# Changing an antibody's contacts with ribosomal protein uL22

The surface this antibody Fv covered on uL22, a protein of the bacterial large ribosomal subunit, was mostly helical, with loops at its edge and nonpolar side chains lying among charged ones. All structures and binding effects described here were predicted by computation, not measured in a laboratory.

Target sequence: MEYQATTKYIRTSTRKVRLIADAIRGKRVDRAIAILAMTPKIAAEPILKTLLSAIANAKKTVADAHTLGITQIIVMGGPVMKRFHAVSRGMAHAYKKRMTHVKIVIEEKGDQPSSKAGK

Starting Fv: VH: QVQLVQSGGEVKKPGASVKVSCKASGYTSDLYVISWVRQAPGQGLEWMGWILIFAGVTKYAQKVQGRVSMTIDTHTSTANMELRSLRSDDTAVYYCAKLFLSMFTVSDDPLEDVWGQGTTVTVSS VL: DVVMTQSPLSLPVTLGQPASISCRSSQSLVSNNGDSDLSWFQQRPGQSPRRLIYKASSRASGVPDRFSGSGSGTDFTLKISRVEAEDVGVYYCMQDAQWPITFGGGTKVEIK

The predicted pose of the binder on its target:
């Protein structure tokens, strides 16, 4: 039972997003929300919104989705050369746009009993 | 939806403490944060802080930092705000609220604001 | 802290006429997705506040369409196209772009 969400085109640097991702990787969803809420909003908001979107997807089938665990956070990024021609508006220039993408996967974890408990 | 019911009004002397409670009832699965907002007589709204329900983590406004404590009892679904070292300018109506906050909202959430009825705290010298 | 400044502080209006309230923030309220994290609240006498507008220009559920919000970044406006008697009260802007959340000082709308 995996649930996921992805946010693309995050303006926060990939390095900063990875630091935040590392802080919440493997945590229960409710713990991760607490960590993100204590992080400066401009940096944490896109990651928190991605997590909340994954939770919303899980809530379609699981009542207590906030007790799920974060099993994967994938941070993708790097320079993306994107040329904007603003000639129709009187200016042209090329620019390099840094884009970060984050995918968060949540699932049931840690609640599976040992084989003796039989789940 | 969620309903927030607050404790009754109180009269306090300067230097005392007050604790205002806020009980959540109804369906609460999307309730992550309780905010506290106060309003002095004839004056505007002042945000005091919020508490995360599941982790008990708080953020306080600078003006009340050091004098306020916000807690949550998840067993009773009751949030508490304690304000210590009361002054006459702490006389106000104190609200708990589930507020729509941009950080805690997914894109098409139908969440509505829910306000408690308010608790009048009077600090008389 | 982000300072929210409203003008005017008091706004007497004739019934049926438009009203306009200004709000300015000391810092940009633009979020990562380009929205401005600015809300407008109405507080009728003796009542809890009610959200009218979120994200600068989106009307909250159940809010009449005579209320509209505009602006971005640091300068915002709430407009009432035709004031009704029930619109009497105090109006507040609020930002949640940065901690702590802050409100404007309020604009009292009254019928003259």
């Amino acid at each position: 039972m995996e649930y996921q969400a992805t946010t693309k085109y995050i303006r926060t640097s990939t390095r900063k997003v990875r630091l935040i991702a590392d802080a919440i990787r493997g945590k229960r969803v409710d713990r991760a929300i607490a960590i993100l809420a204590m992080t400066p909003k401009i940096a944490a908001e896109p990651i928190l919104k991605t997590l909340l979107s994954a939770i919303a997807n899980a809530k379609k089938t699981v009542a207590d989705a906030h007790t799920l665990g974060i099993t994967q956070i994938i941070v993708m990024g790097g320079p993306v050369m994107k040329r904007f021609h603003a000639v129709s508006r009187g200016m042209a220039h090329a620019y390099k746009k840094r884009m970060t993408h984050v995918k968060i996967v949540i699932e049931e974890k840690g609640d599976q009993p040992s084989s003796k408990a039989g789940k | 939806q969620v309903q927030l019911v607050q404790s009754g009004g109180e009269v306090k002397k300067p230097g005392a403490s007050v604790k205002v409670s806020c009980k959540a009832s109804g369906y609460t699965s999307d309730l992550y944060v309780i905010s506290w907002v106060r309003q002095a007589p004839g004056q505007g709204l002042e945000w005091m802080g919020w508490i995360l329900i599941f982790a008990g983590v708080t953020k306080y406004a600078q003006k009340v930092q050091g004098r306020v404590s916000m807690t949550i009892d998840t067993h009773t679904s009751t949030a508490n705000m304690e304000l210590r070292s009361l002054r006459s300018d702490d006389t106000a109506v104190y609200y708990c609220a589930k507020l729509f906050l941009s950080m805690f909202t997914v894109s098409d959430d139908p969440l509505e604001d829910v306000w408690g009825q308010g608790t009048t705290v009077t600090v008389s010298s | 802290d982000v300072v929210m400044t409203q003008s005017p502080l008091s706004l007497p209006v004739t019934l049926g006429q438009p009203a306009s309230i200004s709000c300015r923030s000391s810092q940009s309220l633009v979020s990562n997705n380009g929205d401005s994290d600015l809300s407008w609240f109405q507080q009728r006498p003796g009542q809890s506040p009610r959200r009218l507008i979120y994200k600068a220009s989106s009307r909250a559920s159940g809010v009449p369409d005579r209320f509209s919000g505009s602006g971005s970044g640091t300068d915002f406006t709430l407009k009432i196209s035709r004031v009704e008697a029930e619109d009497v009260g105090v109006y507040y802007c609020m930002q949640d772009a940065q901690w702590p959340i802050t409100f404007g000082g309020g604009t009292k709308v009254e019928i003259k």

HC and LC mark the binder's heavy and light chains, each numbered sequentially rather than by an antibody convention. Each candidate was made from the baseline, the best design up to that point.

## HC Y32F and LC D96N

HC Y32, in CDR-H1, rested against target L52 and hydrogen-bonded to target K59. LC D96, in CDR-L3, made a backbone hydrogen bond with target K41. Once both changes were adopted, the binder was predicted to bind more loosely, and the baseline stood.

HC F32 kept the packing and LC N96 the backbone bond, but the tyrosine's hydrogen bond was gone. Elsewhere, HC W50 lost contact with target A37, while HC D108 gained a salt bridge to target K49. Removing the hydroxyl may have contributed, although neither change was tried alone.

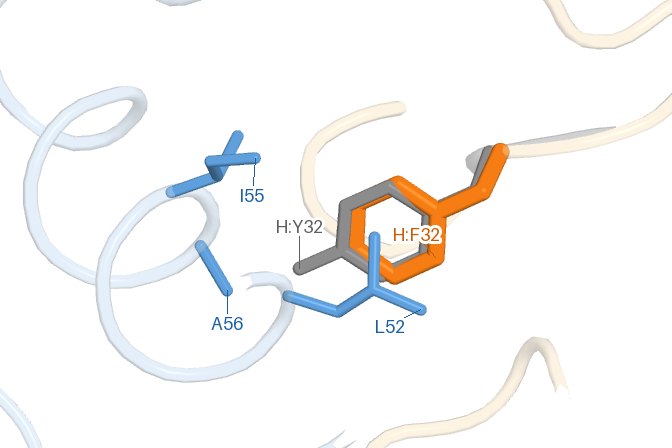
HC Y32F near target L52, I55 and A56, with the old binder overlaid on the new pose, the old side chain gray, the new orange and target residues blue. These views use one predicted model apiece and draw its polar contacts as dashes; the text counts only contacts that most of the models share.

## HC F54L and HC M103Q

HC F54, in CDR-H2, lay against target H66, and HC M103, in CDR-H3, against target K41 and L48. Against the baseline, this candidate likely lost on binding by a wide margin and was dropped.

It could not be placed reliably on the target, so its contacts were unknown. Losing an aromatic ring or bringing a polar amide beside a leucine could each have weakened nonpolar packing.

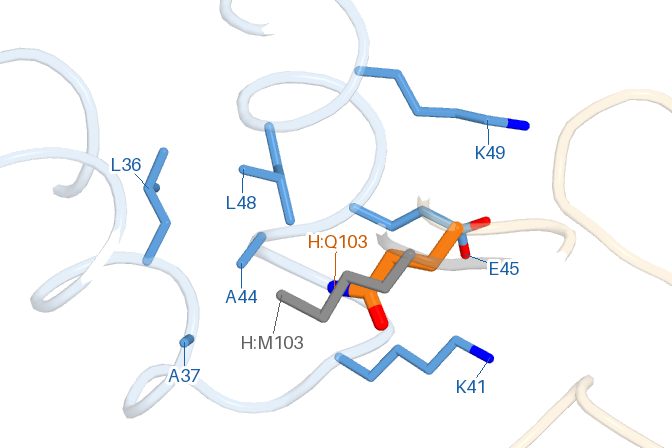
HC M103Q among target K41, E45 and L48.

## HC Y32T and HC F104Y

This candidate shortened HC Y32, the partner of target L52 and K59, and added a hydroxyl to HC F104, which touched target L48 from CDR-H3. When the binder carried both, its predicted affinity fell sharply, and neither was kept.

No dependable complex emerged. Threonine may have lacked the necessary reach, and a hydroxyl buried against leucine would give up water without gaining a partner.

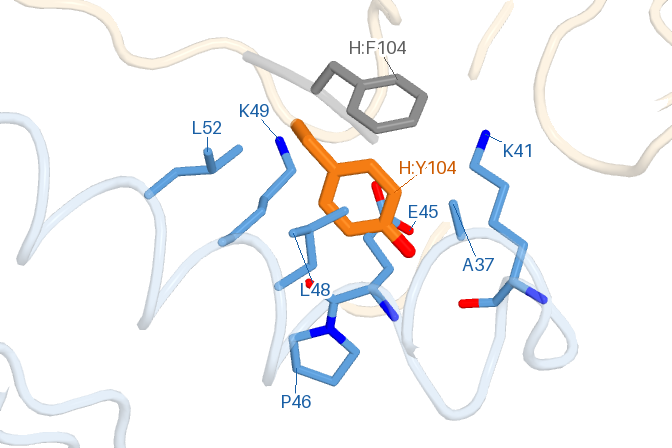
HC F104Y, overlaid on the baseline pose, near target L48, K49 and L52.

## HC F100L, HC M103V and LC N32L

In CDR-H3, HC F100 had no steady target contact, while HC M103 touched target K41 and L48. LC N32, in CDR-L1, hydrogen-bonded to the backbone of target I42 and leaned on target P46. When the binder took on all three changes, its modelled engagement was severely impaired, leaving the baseline in place.

The binding position was uncertain. Leucine cannot make asparagine's side-chain hydrogen bond, which offered one possible cause.

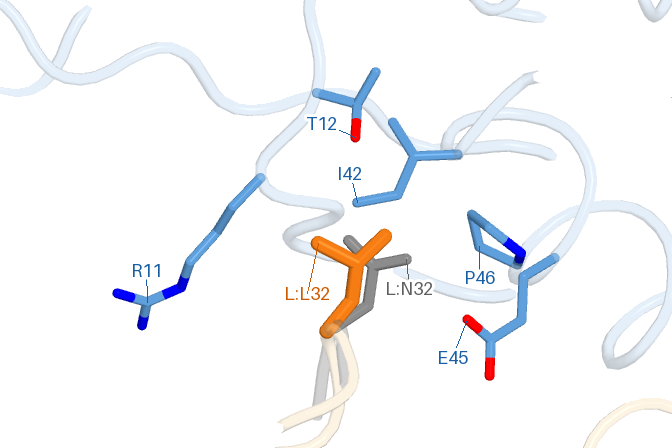
LC N32L beside target T12, I42 and P46.

## HC L52V and HC F104Y

HC L52, in CDR-H2, contacted target I33 and A37, and HC F104 contacted target L48. Computed affinity following these changes turned out far lower, and both were discarded.

There were no trustworthy new contacts to inspect. Both candidates containing HC F104Y had fared badly, casting suspicion on the hydroxyl, but the shorter valine could also have left a gap.

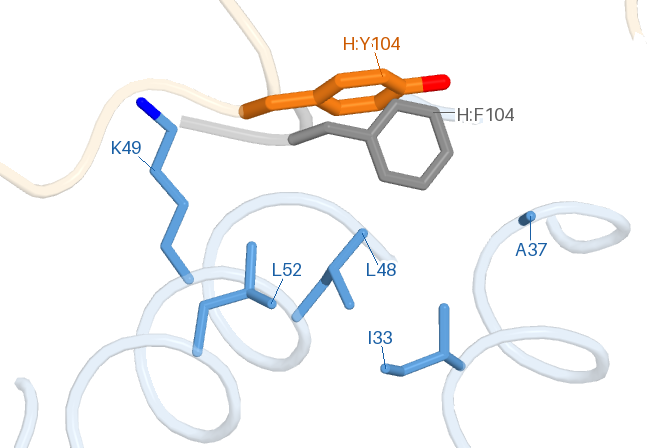
HC F104Y, superimposed on the baseline pose, with target I33, A37 and L48.

## HC L52F, HC M103V and HC P110D

Here HC L52, next to target I33 and A37, grew larger, while HC M103, next to target K41 and L48, shrank. HC P110, in CDR-H3, had no stable contact. With these three changes, predicted binding improved greatly, and the candidate became the baseline.

HC F52 spanned target I33 and L52, and HC V103 touched target K41, E45 and L48. HC D110 still had no steady partner. CDR-H1 also changed its grip: HC D30 formed a salt bridge with target K59, and HC L31 met target I55 and A56. Meanwhile, HC S29 lost its backbone bond, and HC Y32 and W50 lost packing contacts.

The ring plausibly filled the nonpolar surface better, though credit belonged to the set. HC M103V, previously part of a losing candidate, was evidently acceptable in this company.

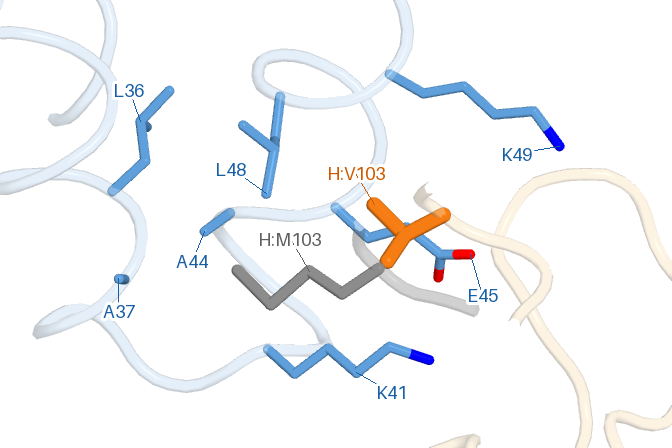
HC M103V with target K41, E45 and L48.

## LC V30L, LC N32L and LC S58T

LC V30, in CDR-L1, grazed target I42. LC N32 now hydrogen-bonded to target T12 as well as the target I42 backbone, while LC S58, in CDR-L2, had no consistent contact. Once these changes were made, the binder was expected to bind far more loosely, so they were set aside.

The complex was too uncertain to interpret. Loss of the LC N32 amide was again a plausible but unisolated cause.

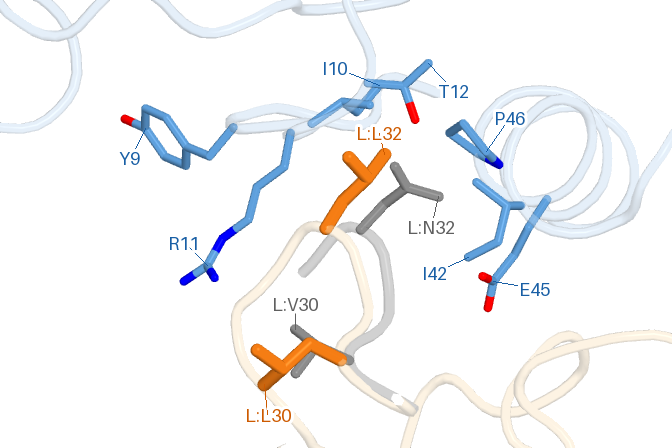
LC N32L and V30L, overlaid on the baseline pose, near target T12, I42 and P46.

## HC V106Y, LC S31L and LC D37A

HC V106, in CDR-H3, sat against target L52. In CDR-L1, LC S31 brushed target E45, and LC D37 formed a salt bridge with target K41 while lying near the like-charged target E45. Against the baseline, the trio likely lost heavily on binding and went no further.

No reliable placement was found. Tyrosine may have crowded a site suited to valine, and alanine removed an attractive charge pairing along with any repulsion.

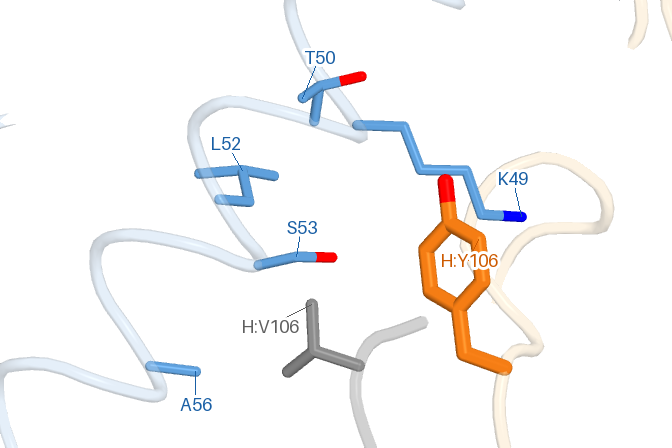
HC V106Y, laid over the baseline pose, beside target K49, L52 and S53.

## HC F52W, LC S31A and LC W99Y

HC F52 bridged target I33 and L52, LC S31 skimmed target E45, and LC W99, in CDR-L3, lay against target K41. When the binder carried these changes, its computed affinity fell steeply, and the baseline remained.

Its contacts could not be established. Aromatic residues differ in size and shape, so tryptophan may have overfilled one site, or tyrosine underfilled the other.

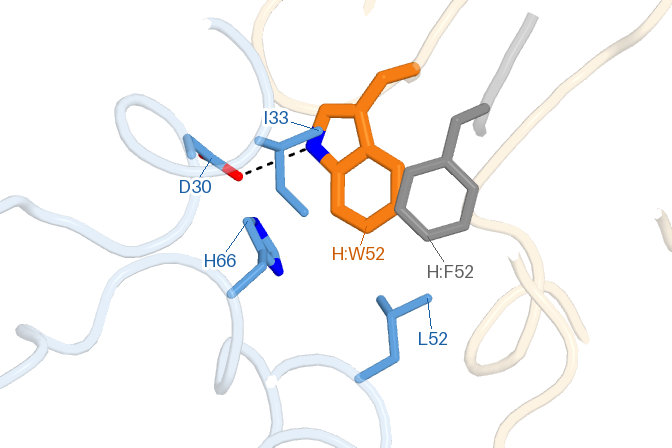
HC F52W among target D30, I33, L52 and H66.

## LC D37G and LC D96I

Both aspartates engaged target K41, LC D37 through a salt bridge and LC D96 through a backbone hydrogen bond. When the binder took on this pair, its predicted engagement was greatly impaired, and neither change was retained.

The binding arrangement remained unresolved. Removing two negative charges near a lysine could have weakened attraction, and glycine might also have loosened the loop.

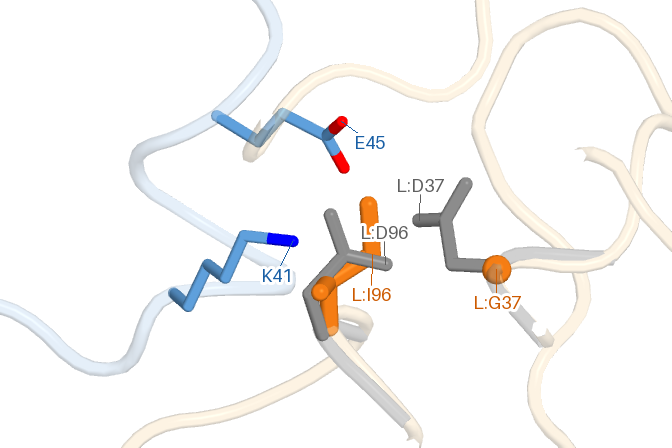
LC D37G and D96I, overlaid on the baseline pose, with target K41 and E45.

## HC S102L and LC P100D

HC S102, in CDR-H3, hydrogen-bonded to target E45 and made a backbone bond with target K49. LC P100, in CDR-L3, had no lasting contact. Predicted affinity following these changes turned out much higher, and both entered the baseline.

HC L102 kept only the backbone bond, and LC D100 gained no steady contact. Nearby, LC W99 added packing against target A37 and L48, LC N32 bonded to the target R11 backbone, and HC V103 lost target L48. Contacts at the changed positions did not explain the gain, which may have come from the loops settling differently.

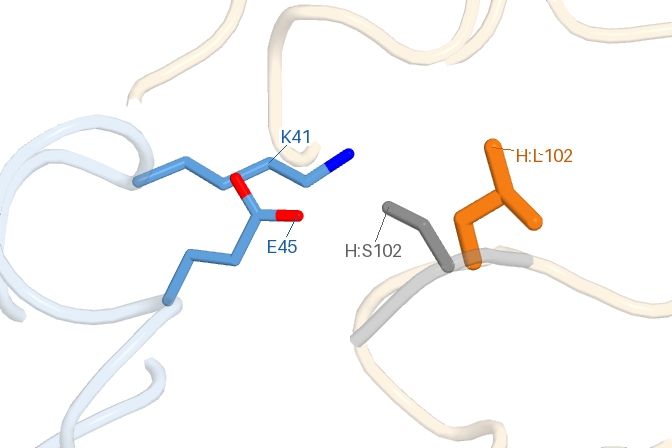
HC S102L beside target K41 and E45.

## HC F54D and HC F104I

By now HC F54 nestled among target V29, I33, I55, A65 and H66, and HC F104 covered target L48 and L52. With both replaced, modelled binding weakened greatly, and the baseline was retained.

HC D54 made a salt bridge to target K59 and a backbone bond with target H66, but HC D30 lost its own bridge to that lysine, and HC L31 lost some packing. HC I104 touched only target L52, although HC F52 picked up target L48. Trading one salt bridge for another probably could not repay the lost aromatic packing.

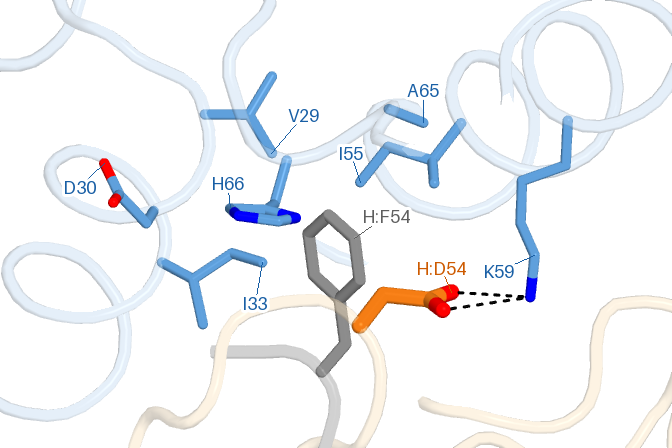
HC F54D with target V29, I33, I55, K59 and H66.

## LC N32S and LC A97Q

LC N32 hydrogen-bonded to target T12 and the backbones of target R11 and I42, and touched target P46. LC A97, in CDR-L3, scarcely reached target K41. Once both changes were adopted, the binder was predicted to bind about as before, so the baseline did not move.

LC S32 rested against target I42 and hydrogen-bonded to target E45, while LC Q97 only grazed target K41 and I42. The new polar contact may have compensated for those lost.

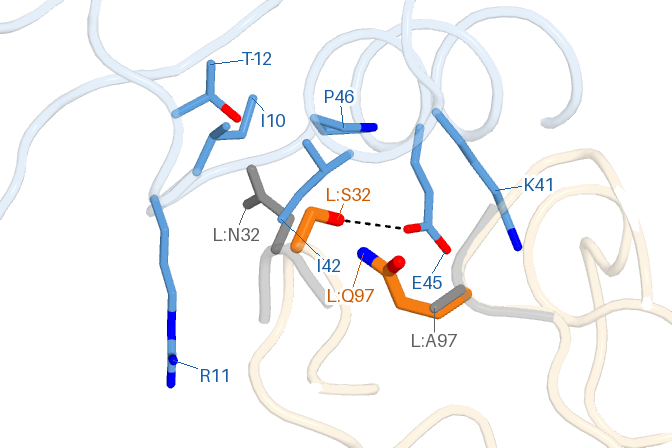
LC N32S and A97Q near target T12, K41, I42 and E45.

## HC F52L and LC N32L

HC F52, lying across target I33 and L52, reverted to leucine. LC N32, bonded to target R11, T12 and I42, became leucine too. Against the baseline, this candidate likely lost on binding and was not kept.

HC L52 made only glancing contact with target I33, and LC L32 lay against target I42 without hydrogen bonds. Reduced packing and lost polar contacts could both have contributed.

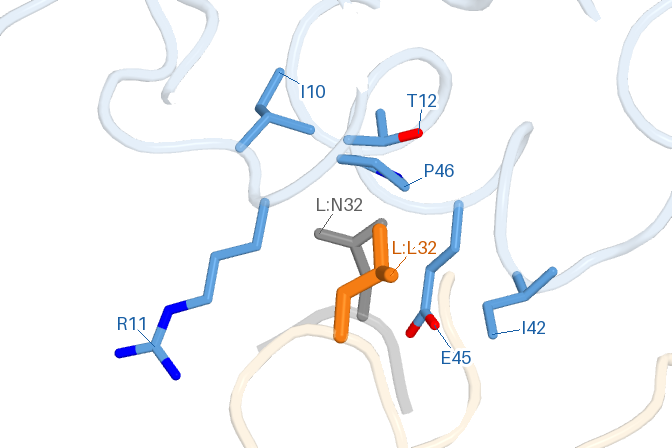
LC N32L among target R11, T12, I42 and P46.

## The final design and what the target favored

The best design carried HC L52F, S102L, M103V and P110D with LC P100D. It was predicted to bind far better than the starting Fv, with a confidently modelled interface.

Final Fv: VH: QVQLVQSGGEVKKPGASVKVSCKASGYTSDLYVISWVRQAPGQGLEWMGWIFIFAGVTKYAQKVQGRVSMTIDTHTSTANMELRSLRSDDTAVYYCAKLFLLVFTVSDDDLEDVWGQGTTVTVSS VL: DVVMTQSPLSLPVTLGQPASISCRSSQSLVSNNGDSDLSWFQQRPGQSPRRLIYKASSRASGVPDRFSGSGSGTDFTLKISRVEAEDVGVYYCMQDAQWDITFGGGTKVEIK

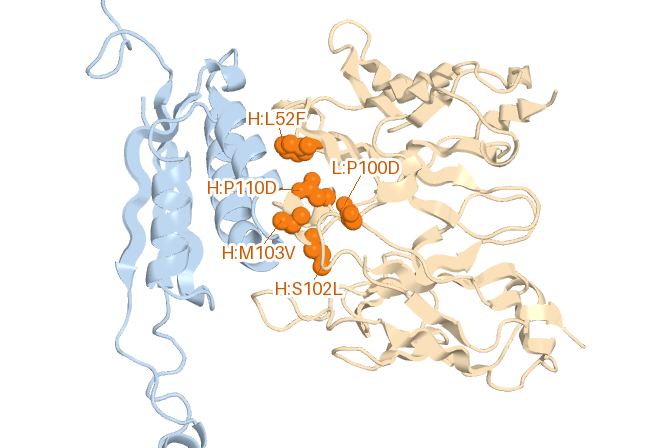
The whole final complex, with the target pale blue, the binder pale orange and side chains that differ from the start as orange spheres.

Because changes came in groups, preferences at single positions remained inferences. The predictions favored phenylalanine at HC 52, 54 and 104 over the nonpolar surface around target I33, L48, L52 and I55, supported by aliphatic HC L31, V103 and V106. They also favored HC L102 together with LC D100, for unclear reasons.

Around that core, they favored an acidic HC D30 facing target K59 and a small hydrogen-bonding residue, asparagine or serine, at LC 32. Near target K41, they favored keeping LC W99, D96 and D37, although the salt bridge from LC D37 was absent in the final model.

The changes to avoid were those seen only in candidates with weaker predicted binding: shrinking the core phenylalanines or making them polar, tryptophan at HC 52, glutamine at HC 103, tyrosine at HC 106, leucine at LC 32, and replacing HC Y32, LC D37 or LC D96.